# Reading a designed binder against an IraD/Gp25-like domain

## The starting design and how it sits

The target is the IraD/Gp25-like domain-containing protein from Coprobacillus cateniformis, possibly one domain of a longer chain. Every structure and binding outcome here is computed; none is measured.

Target sequence: MMNDEKVGFKFPIGLETAGKTIRLSDEFESIKEAIIIILSTQKGERIMCPDFGCRLKEYMFEPLNSLTEELIRHEIIRSLTKWEKRIEQIEVTFGKAEQGVLKAYIQYVVVSEGEKDGTEFKIVMV

The binder is a 63-residue miniprotein with an N-terminal loop and two helices that face the target.

Starting binder sequence: QSLPSYEELNDDEKQLYARLVYFTRREHEVRQAGGDPAEARRFYEMADAAYVALEESMARRAQ

Modelled complex:
């Protein structure tokens, strides 16, 4: 609960004896925001946490082919597995690249609820 | 000129790519079958090791 202060948690402080619940939509949206932050942050960009983020920018100017797709898919899963612990069973598929933009469709299970959710992330290619 | 296509990979790199794809598929199959999460995690780790080794090999040739 006290990790990733910039990525993961909303802190509406409340007493559990009152049955306080973080709103479910807030957690799902917080996760989507964290995914965007992780995938938009190049490793080394955060001086205080240089390991945070991913290395997607290393693929942004490469030809799109099956090798590149597998590398991008794995880098996304690798980064989210490391930095977003509220999700599991991460799957990545790709849409058709249009005008130099590749859409990644990221599907996952939200651990606290056992429910599937998903978001998309745009990767600027050549 | 940048990352090689599959056909441009050397034999060792083709083996690493095959391991990446294979262990990624195995992880997915275990999870889809409702299998042991520890087994799925082990397959992910094997895929990740192949990914790192492949990326390092391609980077050395680009220098």

In the loop, binder Leu3 packs against target Tyr59 and Glu62, and its backbone hydrogen-bonds to Glu62. Leu9 covers target Leu67. On helix 1, Tyr17 lies over Leu67 and Glu70, Leu20 meets His74, Val21 meets Glu70, and His28 and Arg31 reach Glu91 and Gln89. On helix 2, Tyr44 packs on His74 and Ile77, Asp48 pairs with Arg78 and hydrogen-bonds to His74, and Tyr51 sits among Leu71, His74, Glu75 and Arg78. Glu55 forms a salt bridge with target Arg55 but lies near target Glu58, which has the same charge.

Each round changes the best design so far, called the parent.

## The loop tip, Tyr51 and Tyr17

Problem: Is the S2R + Y51F variant worth synthesizing if my goal is tighter predicted binding?

Solution: Probably not; predicted binding looks unchanged, and the parent stays. Phe51 loses the tyrosine's hydrogen bonds to target Tyr59 and Glu75 but keeps its packing on Leu71, His74, Glu75 and Arg78. Arg2 only grazes Glu62 and Pro63, much as Ser2 grazes Glu62. The aromatic ring may supply most of what position 51 offers, though a small gain from Arg2 could be hiding a loss.

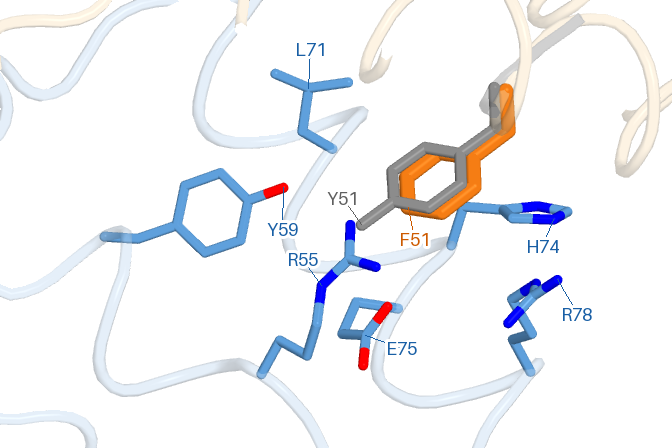
Close-up of Y51F, with the old side chain gray, the new one orange and target residues Arg55, Tyr59, Leu71, His74, Glu75 and Arg78 blue. Here and below, any dashes link polar atoms that lie close in one sampled model; the text follows the consensus of the predictions, so the two can differ.

Problem: I am working through a panel of designs and would really appreciate your view: is L3R + T24I + E55D predicted to make the binder stick better to the target?

Solution: No, it is predicted to bind far worse, so the parent is kept. Leu3 normally packs on target Tyr59 and Glu62, and Glu55 pairs with target Arg55; Thr24 has no steady contact. The model cannot place the variant reliably, so there are no new contacts to read. Swapping a greasy leucine for a charged arginine is a plausible cause, but the three mutations are not separated.

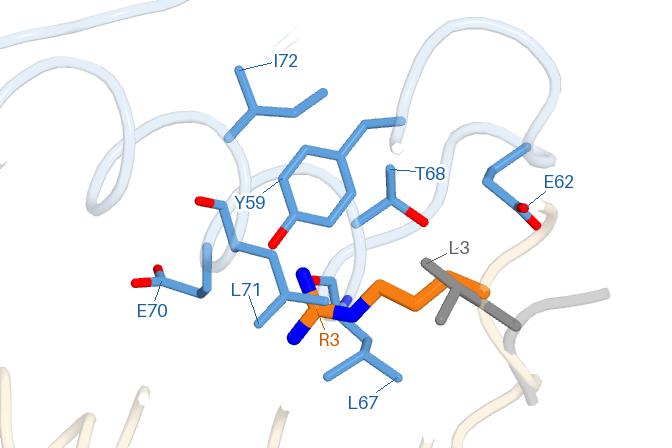
Close-up of L3R, laid onto the earlier design's pose, with target residues Tyr59, Glu62, Leu67, Thr68, Glu70, Leu71 and Ile72.

Problem: Does the Y17F + E29A variant weaken or strengthen the predicted association of the binder with the target?

Solution: It strengthens it, by prediction, and both mutations carry forward into a new parent. Phe17 packs on target Leu67 and Glu70 just as Tyr17 did, and position 29 touches nothing steadily before or after. Elsewhere, binder Arg31 gains a salt bridge with target Glu91. Losing a polar hydroxyl beside Leu67 may help, but this round cannot divide the credit between the two mutations.

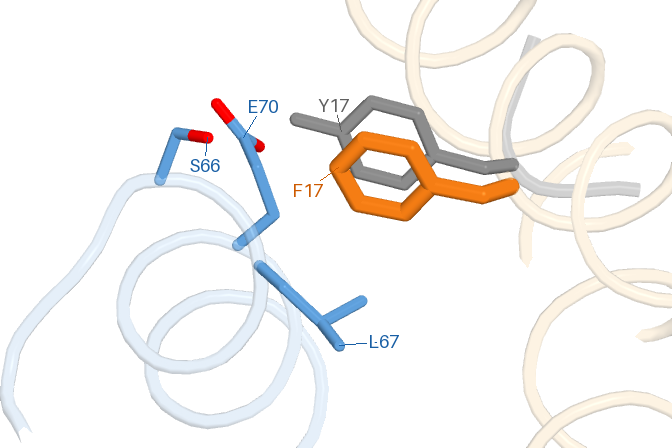
Close-up of Y17F, with target residues Ser66, Leu67 and Glu70.

## The loop and the middle of both helices

Problem: Is the S2N + N10T variant worth synthesizing if a better predicted binder is the goal?

Solution: Probably not; the prediction is about level with the parent, which stays. Asn2 brushes target Glu62 as lightly as Ser2 did, and position 10 has no steady contact with either residue. Binder Met58 loses its packing on target Leu71, apparently at little cost. Exchanging one small polar residue for another at the edge plausibly changes little.

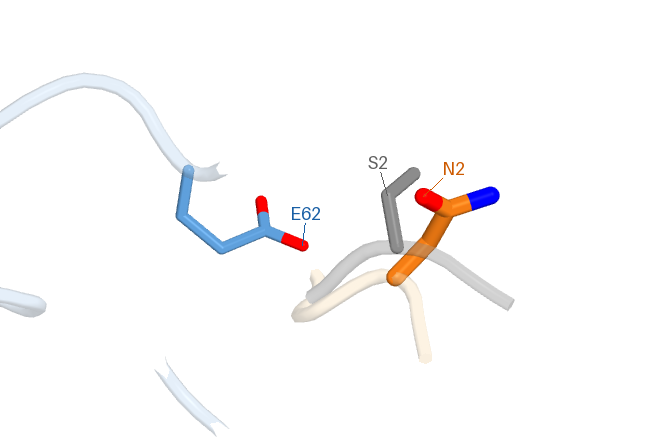
Close-up of S2N, with target residue Glu62.

Problem: Next in the panel is L9H + D48E. Is it predicted to make the binder stick better to the target?

Solution: No, predicted binding becomes far worse, and the parent remains. In the parent, Leu9 packs on target Leu67, while Asp48 hydrogen-bonds to His74 and forms a salt bridge with Arg78. The variant's pose is too uncertain to show what replaces these. Histidine is more polar than leucine and suits Leu67 less well; glutamate keeps the charge of Asp48 but is longer. Either change, or both, could be responsible.

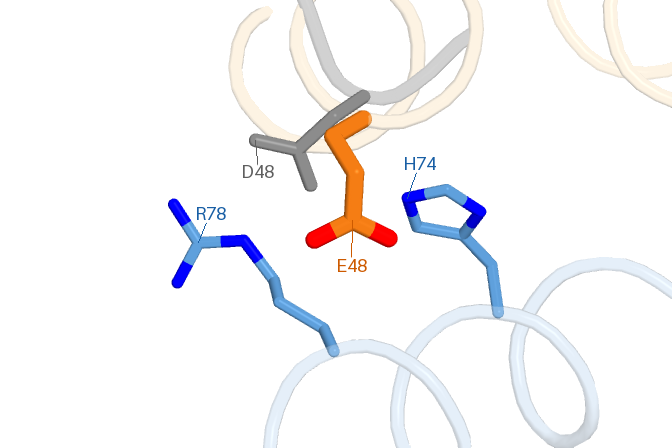
Close-up of D48E, laid onto the earlier design's pose, with target residues His74 and Arg78.

Problem: Does the L20M + V52Q variant weaken or strengthen the predicted association of the binder with the target?

Solution: It weakens it, and the predicted drop is large, so the parent is unchanged. Met20 leaves target His74 and packs on Glu70 and Leu71 instead. Gln52 actually gains a hydrogen bond and packing on Arg78, which Val52 only grazed. The contacts do not explain so large a fall. The round does show that an added hydrogen bond is no guarantee of a better prediction.

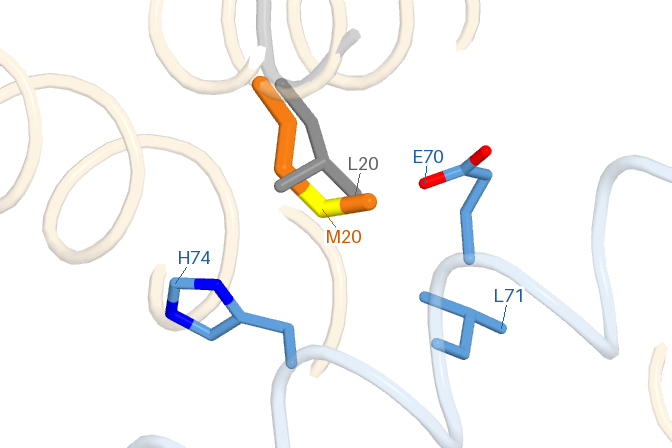
Close-up of L20M, with target residues Glu70, Leu71 and His74.

## The loop leucines and Tyr51

Problem: Is the L3W + L9N variant worth making in pursuit of stronger predicted binding?

Solution: No, it is predicted to bind far worse, and the parent holds. Both parent leucines are in contact: Leu3 with target Tyr59 and Glu62, Leu9 with target Leu67. No dependable pose emerges for the variant. Tryptophan is much bulkier than leucine, and asparagine puts a polar group where Leu67 had a nonpolar partner. Either could be the trouble, and the round does not say which.

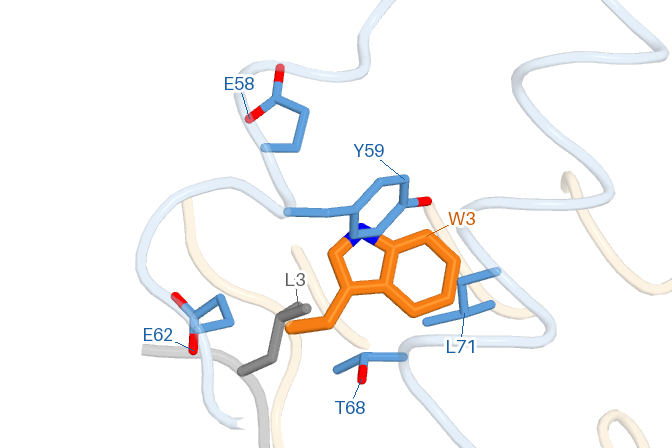
Close-up of L3W, laid onto the earlier design's pose, with target residues Glu58, Tyr59, Glu62, Thr68 and Leu71.

Problem: I would appreciate a view on S2Y + Y51W too: does it improve the binder's predicted hold on the target?

Solution: No, it makes predicted binding far worse, and the parent stays. Tyr51 hydrogen-bonds to target Tyr59 and Glu75 and packs on Leu71, His74, Glu75 and Arg78; Ser2 merely brushes Glu62. The variant's placement cannot be trusted. Tryptophan is aromatic too, so its larger size is a likelier problem than its ring character, but the bulky new Tyr2 is also a suspect.

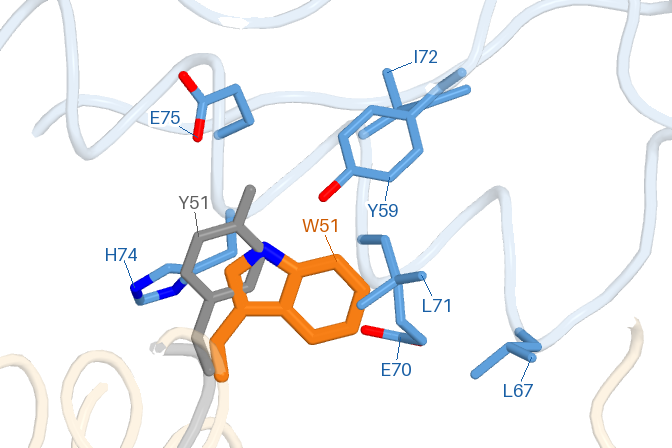
Close-up of Y51W, laid onto the earlier design's pose, with target residues Tyr59, Leu67, Glu70, Leu71, Ile72, His74 and Glu75.

Problem: Does the S2D + L3I variant weaken or strengthen the predicted association of the binder with the target?

Solution: It does neither, according to the prediction, and the parent is retained. Ile3 still packs on target Tyr59 and Glu62, although the backbone hydrogen bond to Glu62 is no longer seen. Asp2 touches Glu62 as faintly as Ser2. Isoleucine is as greasy as leucine and similar in size, which may be why the swap is tolerated.

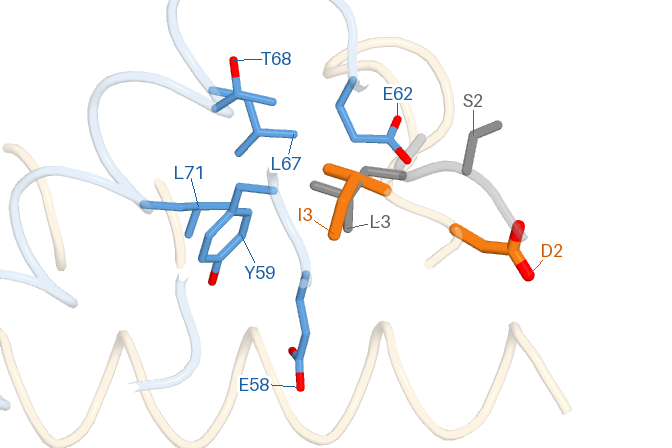
Close-up of L3I and S2D, with target residues Glu58, Tyr59, Glu62, Leu67, Thr68 and Leu71.

## Phe17, Arg31 and position 55

Problem: Is the S2N + S5N + F17N variant worth synthesizing to raise predicted affinity?

Solution: No, it is predicted to bind far worse, and the parent stands. Phe17 packs on target Leu67 and Glu70, while Ser2 and Ser5 only skim Glu62 and Leu67. The variant yields no pose firm enough to compare. S2N looked harmless alongside N10T, so suspicion falls on the other two, especially the loss of a large nonpolar ring at position 17. That remains an inference.

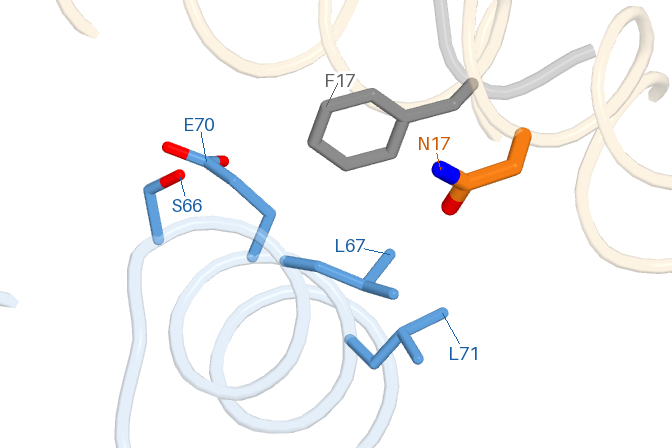
Close-up of F17N, with target residues Ser66, Leu67, Glu70 and Leu71.

Problem: The panel also holds S2A + S5L + R31L. Is this one predicted to stick better to the target?

Solution: No, the prediction is far worse, and the parent is kept. Arg31 packs on target Glu91 and forms a salt bridge with it; Ser2 and Ser5 make only light contact. The model does not settle on a binding pose for the variant. Leucine cannot pair with an acidic partner, which may explain much of the loss, but the two loop mutations are not cleared.

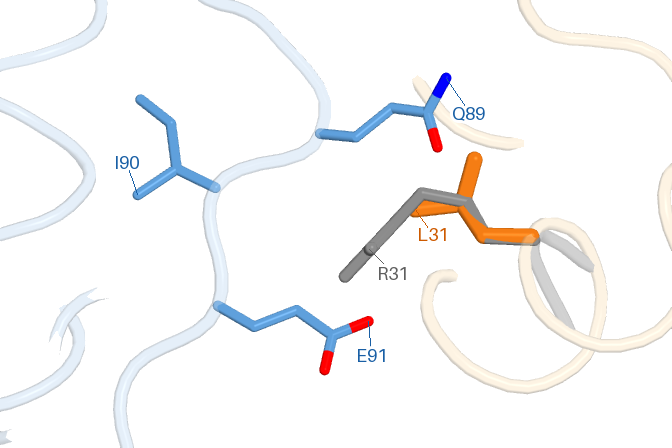
Close-up of R31L, laid onto the earlier design's pose, with target residues Gln89, Ile90 and Glu91.

Problem: Does the E55V variant weaken or strengthen the predicted association of the binder with the target?

Solution: It strengthens it in the prediction, and Val55 carries forward in the new parent. As the only mutation, E55V owns the result. Glu55 gives up its packing and salt bridge with target Arg55, and Val55 just grazes target Tyr59; Met58 also loses its packing on Leu71. On contacts alone this looks like a loss. One possible reason is that valine removes a negative charge that sat near target Glu58 in the starting design.

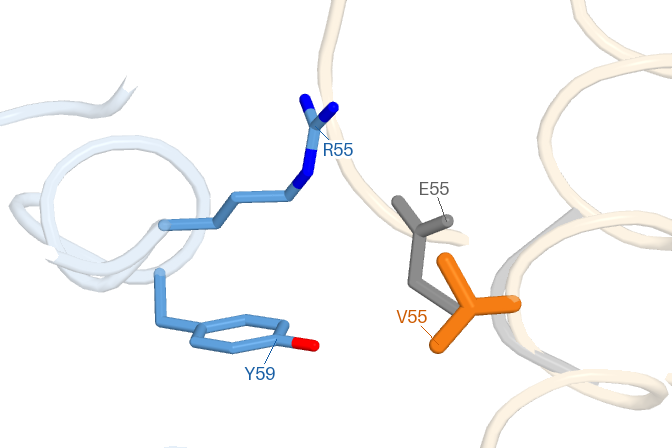
Close-up of E55V, with target residues Arg55 and Tyr59.

## The loop, the helix 2 face and position 17

Problem: Is the S5Y + D48S + V52I variant worth synthesizing if I want a stronger predicted binder?

Solution: No, it is expected to bind far worse, so the parent remains. Asp48 hydrogen-bonds to target His74 and pairs with Arg78; Ser5 and Val52 lightly touch Leu67 and Arg78. There is no reliable variant pose to inspect. Serine has no charge to offer Arg78, a plausible cause, though bulky Tyr5 and the larger Ile52 may contribute.

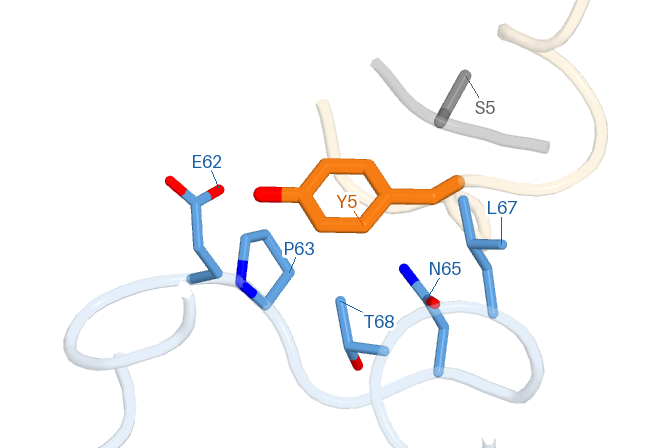
Close-up of S5Y, laid onto the earlier design's pose, with target residues Glu62, Pro63, Asn65, Leu67 and Thr68.

Problem: And L3V + V52I + M58E: is it predicted to help the binder hold the target?

Solution: No, predicted binding is far worse, and the parent is unchanged. Leu3 packs on target Tyr59 and Glu62, Val52 skims Arg78, and Met58 skims Leu71. The variant cannot be positioned with confidence. Glutamate brings a charge towards nonpolar Leu71, which is an unfavorable match, while valine fills less space than leucine at position 3. The mutations cannot be ranked.

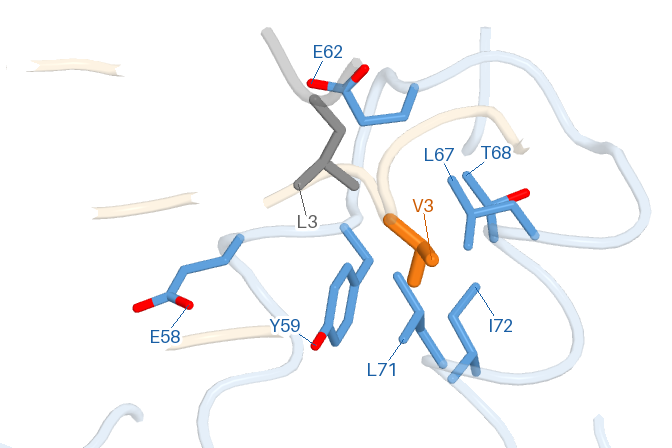
Close-up of L3V, laid onto the earlier design's pose, with target residues Glu58, Tyr59, Glu62, Leu67, Thr68, Leu71 and Ile72.

Problem: Does the S2N + L3I + F17Y variant weaken or strengthen the predicted association of the binder with the target?

Solution: It weakens it, plainly though not drastically, by prediction; the parent stays. The contacts barely move: Ile3 keeps its packing and its backbone hydrogen bond to target Glu62, and Tyr17 still packs on Leu67 and Glu70. S2N and L3I each appeared in an earlier round that came out level, so the returning hydroxyl at position 17 is the leading suspect, not a proven one.

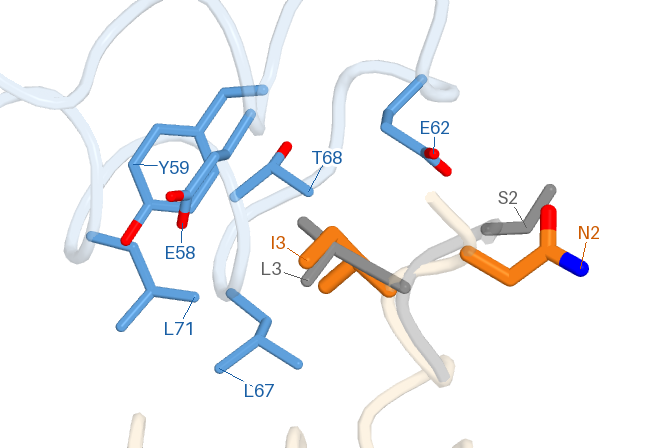
Close-up of L3I and S2N, with target residues Glu58, Tyr59, Glu62, Leu67, Thr68 and Leu71.

## The far end of helix 1 and the helix 2 face

Problem: Is the Y22E + E27T + Q32R variant worth synthesizing if my goal is a gain in predicted binding?

Solution: Yes, likely worth it; the prediction improves, and all three mutations carry forward into a new parent. Arg32 forms a salt bridge with target Glu91, where Gln32 had no steady contact. Nearby, His28 packs on Glu91, and the Arg31 side chain hydrogen-bonds to the backbone of Ile90. Positive charge facing Glu91 is a sensible explanation. Positions 22 and 27 touch nothing steadily, but their share is untested.

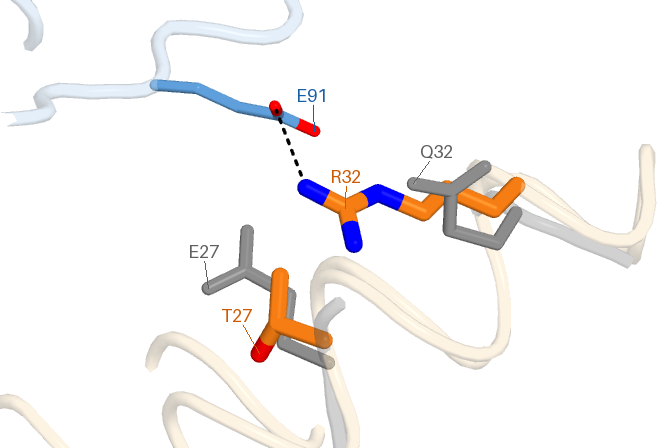
Close-up of Q32R and E27T, with target residue Glu91.

Problem: Is S2Y + Y51F + L54A predicted to make the binder stick better to the target?

Solution: No, it makes predicted binding far worse, and the parent stays. Phe51 loses the hydrogen bonds to target Tyr59 and Glu75 but keeps its packing, as it did beside S2R in a round that came out level. Ala54 loses Leu54's light touch on Leu67 and Leu71, and Tyr2 still only brushes Glu62. The smaller nonpolar side chain at position 54 may matter, but S2Y is not excluded.

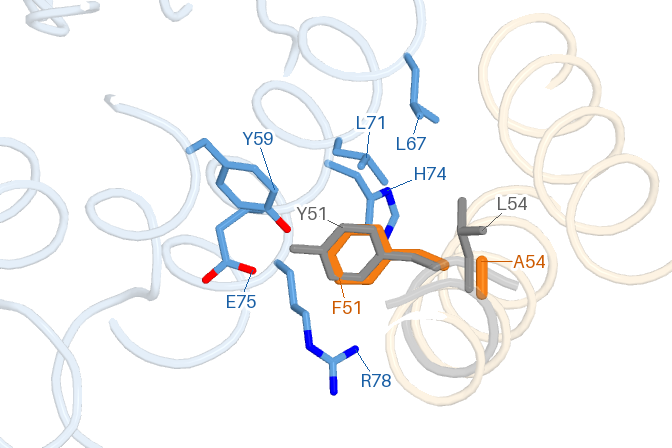
Close-up of Y51F and L54A, with target residues Tyr59, Leu67, Leu71, His74, Glu75 and Arg78.

## What this target wants from a binder

The best design is the parent carrying Y17F, E29A, E55V, Y22E, E27T and Q32R. It is predicted to bind far better than the starting design.

Final binder sequence: QSLPSYEELNDDEKQLFARLVEFTRRTHAVRRAGGDPAEARRFYEMADAAYVALVESMARRAQ

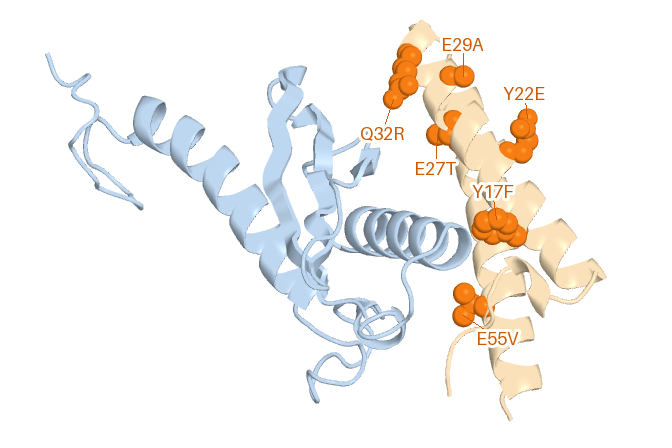
The whole final complex, with the target pale blue, the binder pale orange and the side chains that differ from the start shown as orange spheres.

The predictions favor a nonpolar strip against target Tyr59, Leu67 and Leu71. Position 3 wants leucine, with isoleucine tolerated in one round; arginine, tryptophan and valine all appear in combinations predicted to be far worse. Leucine is the safe choice at position 9, and phenylalanine looks best at position 17. Position 51 wants an aromatic ring: tyrosine is safest, phenylalanine gives mixed results, and tryptophan appears only in a large predicted loss.

Charge matters at two places. Asp48 answers target Arg78 and His74, and the rounds replacing it with glutamate or serine are predicted far worse. Arg31 and Arg32 suit target Glu91. At position 55, valine beats glutamate in the prediction despite the lost salt bridge, the clearest single result here.

The predictions advise against polar residues opposite Leu67, and against disturbing Leu20, Val52 or Leu54 without testing each change alone. Position 2 accepts arginine, asparagine or aspartate in level rounds, but tyrosine there accompanies two large predicted losses. Most of the losing rounds combine several mutations, so these cautions are leads rather than rules.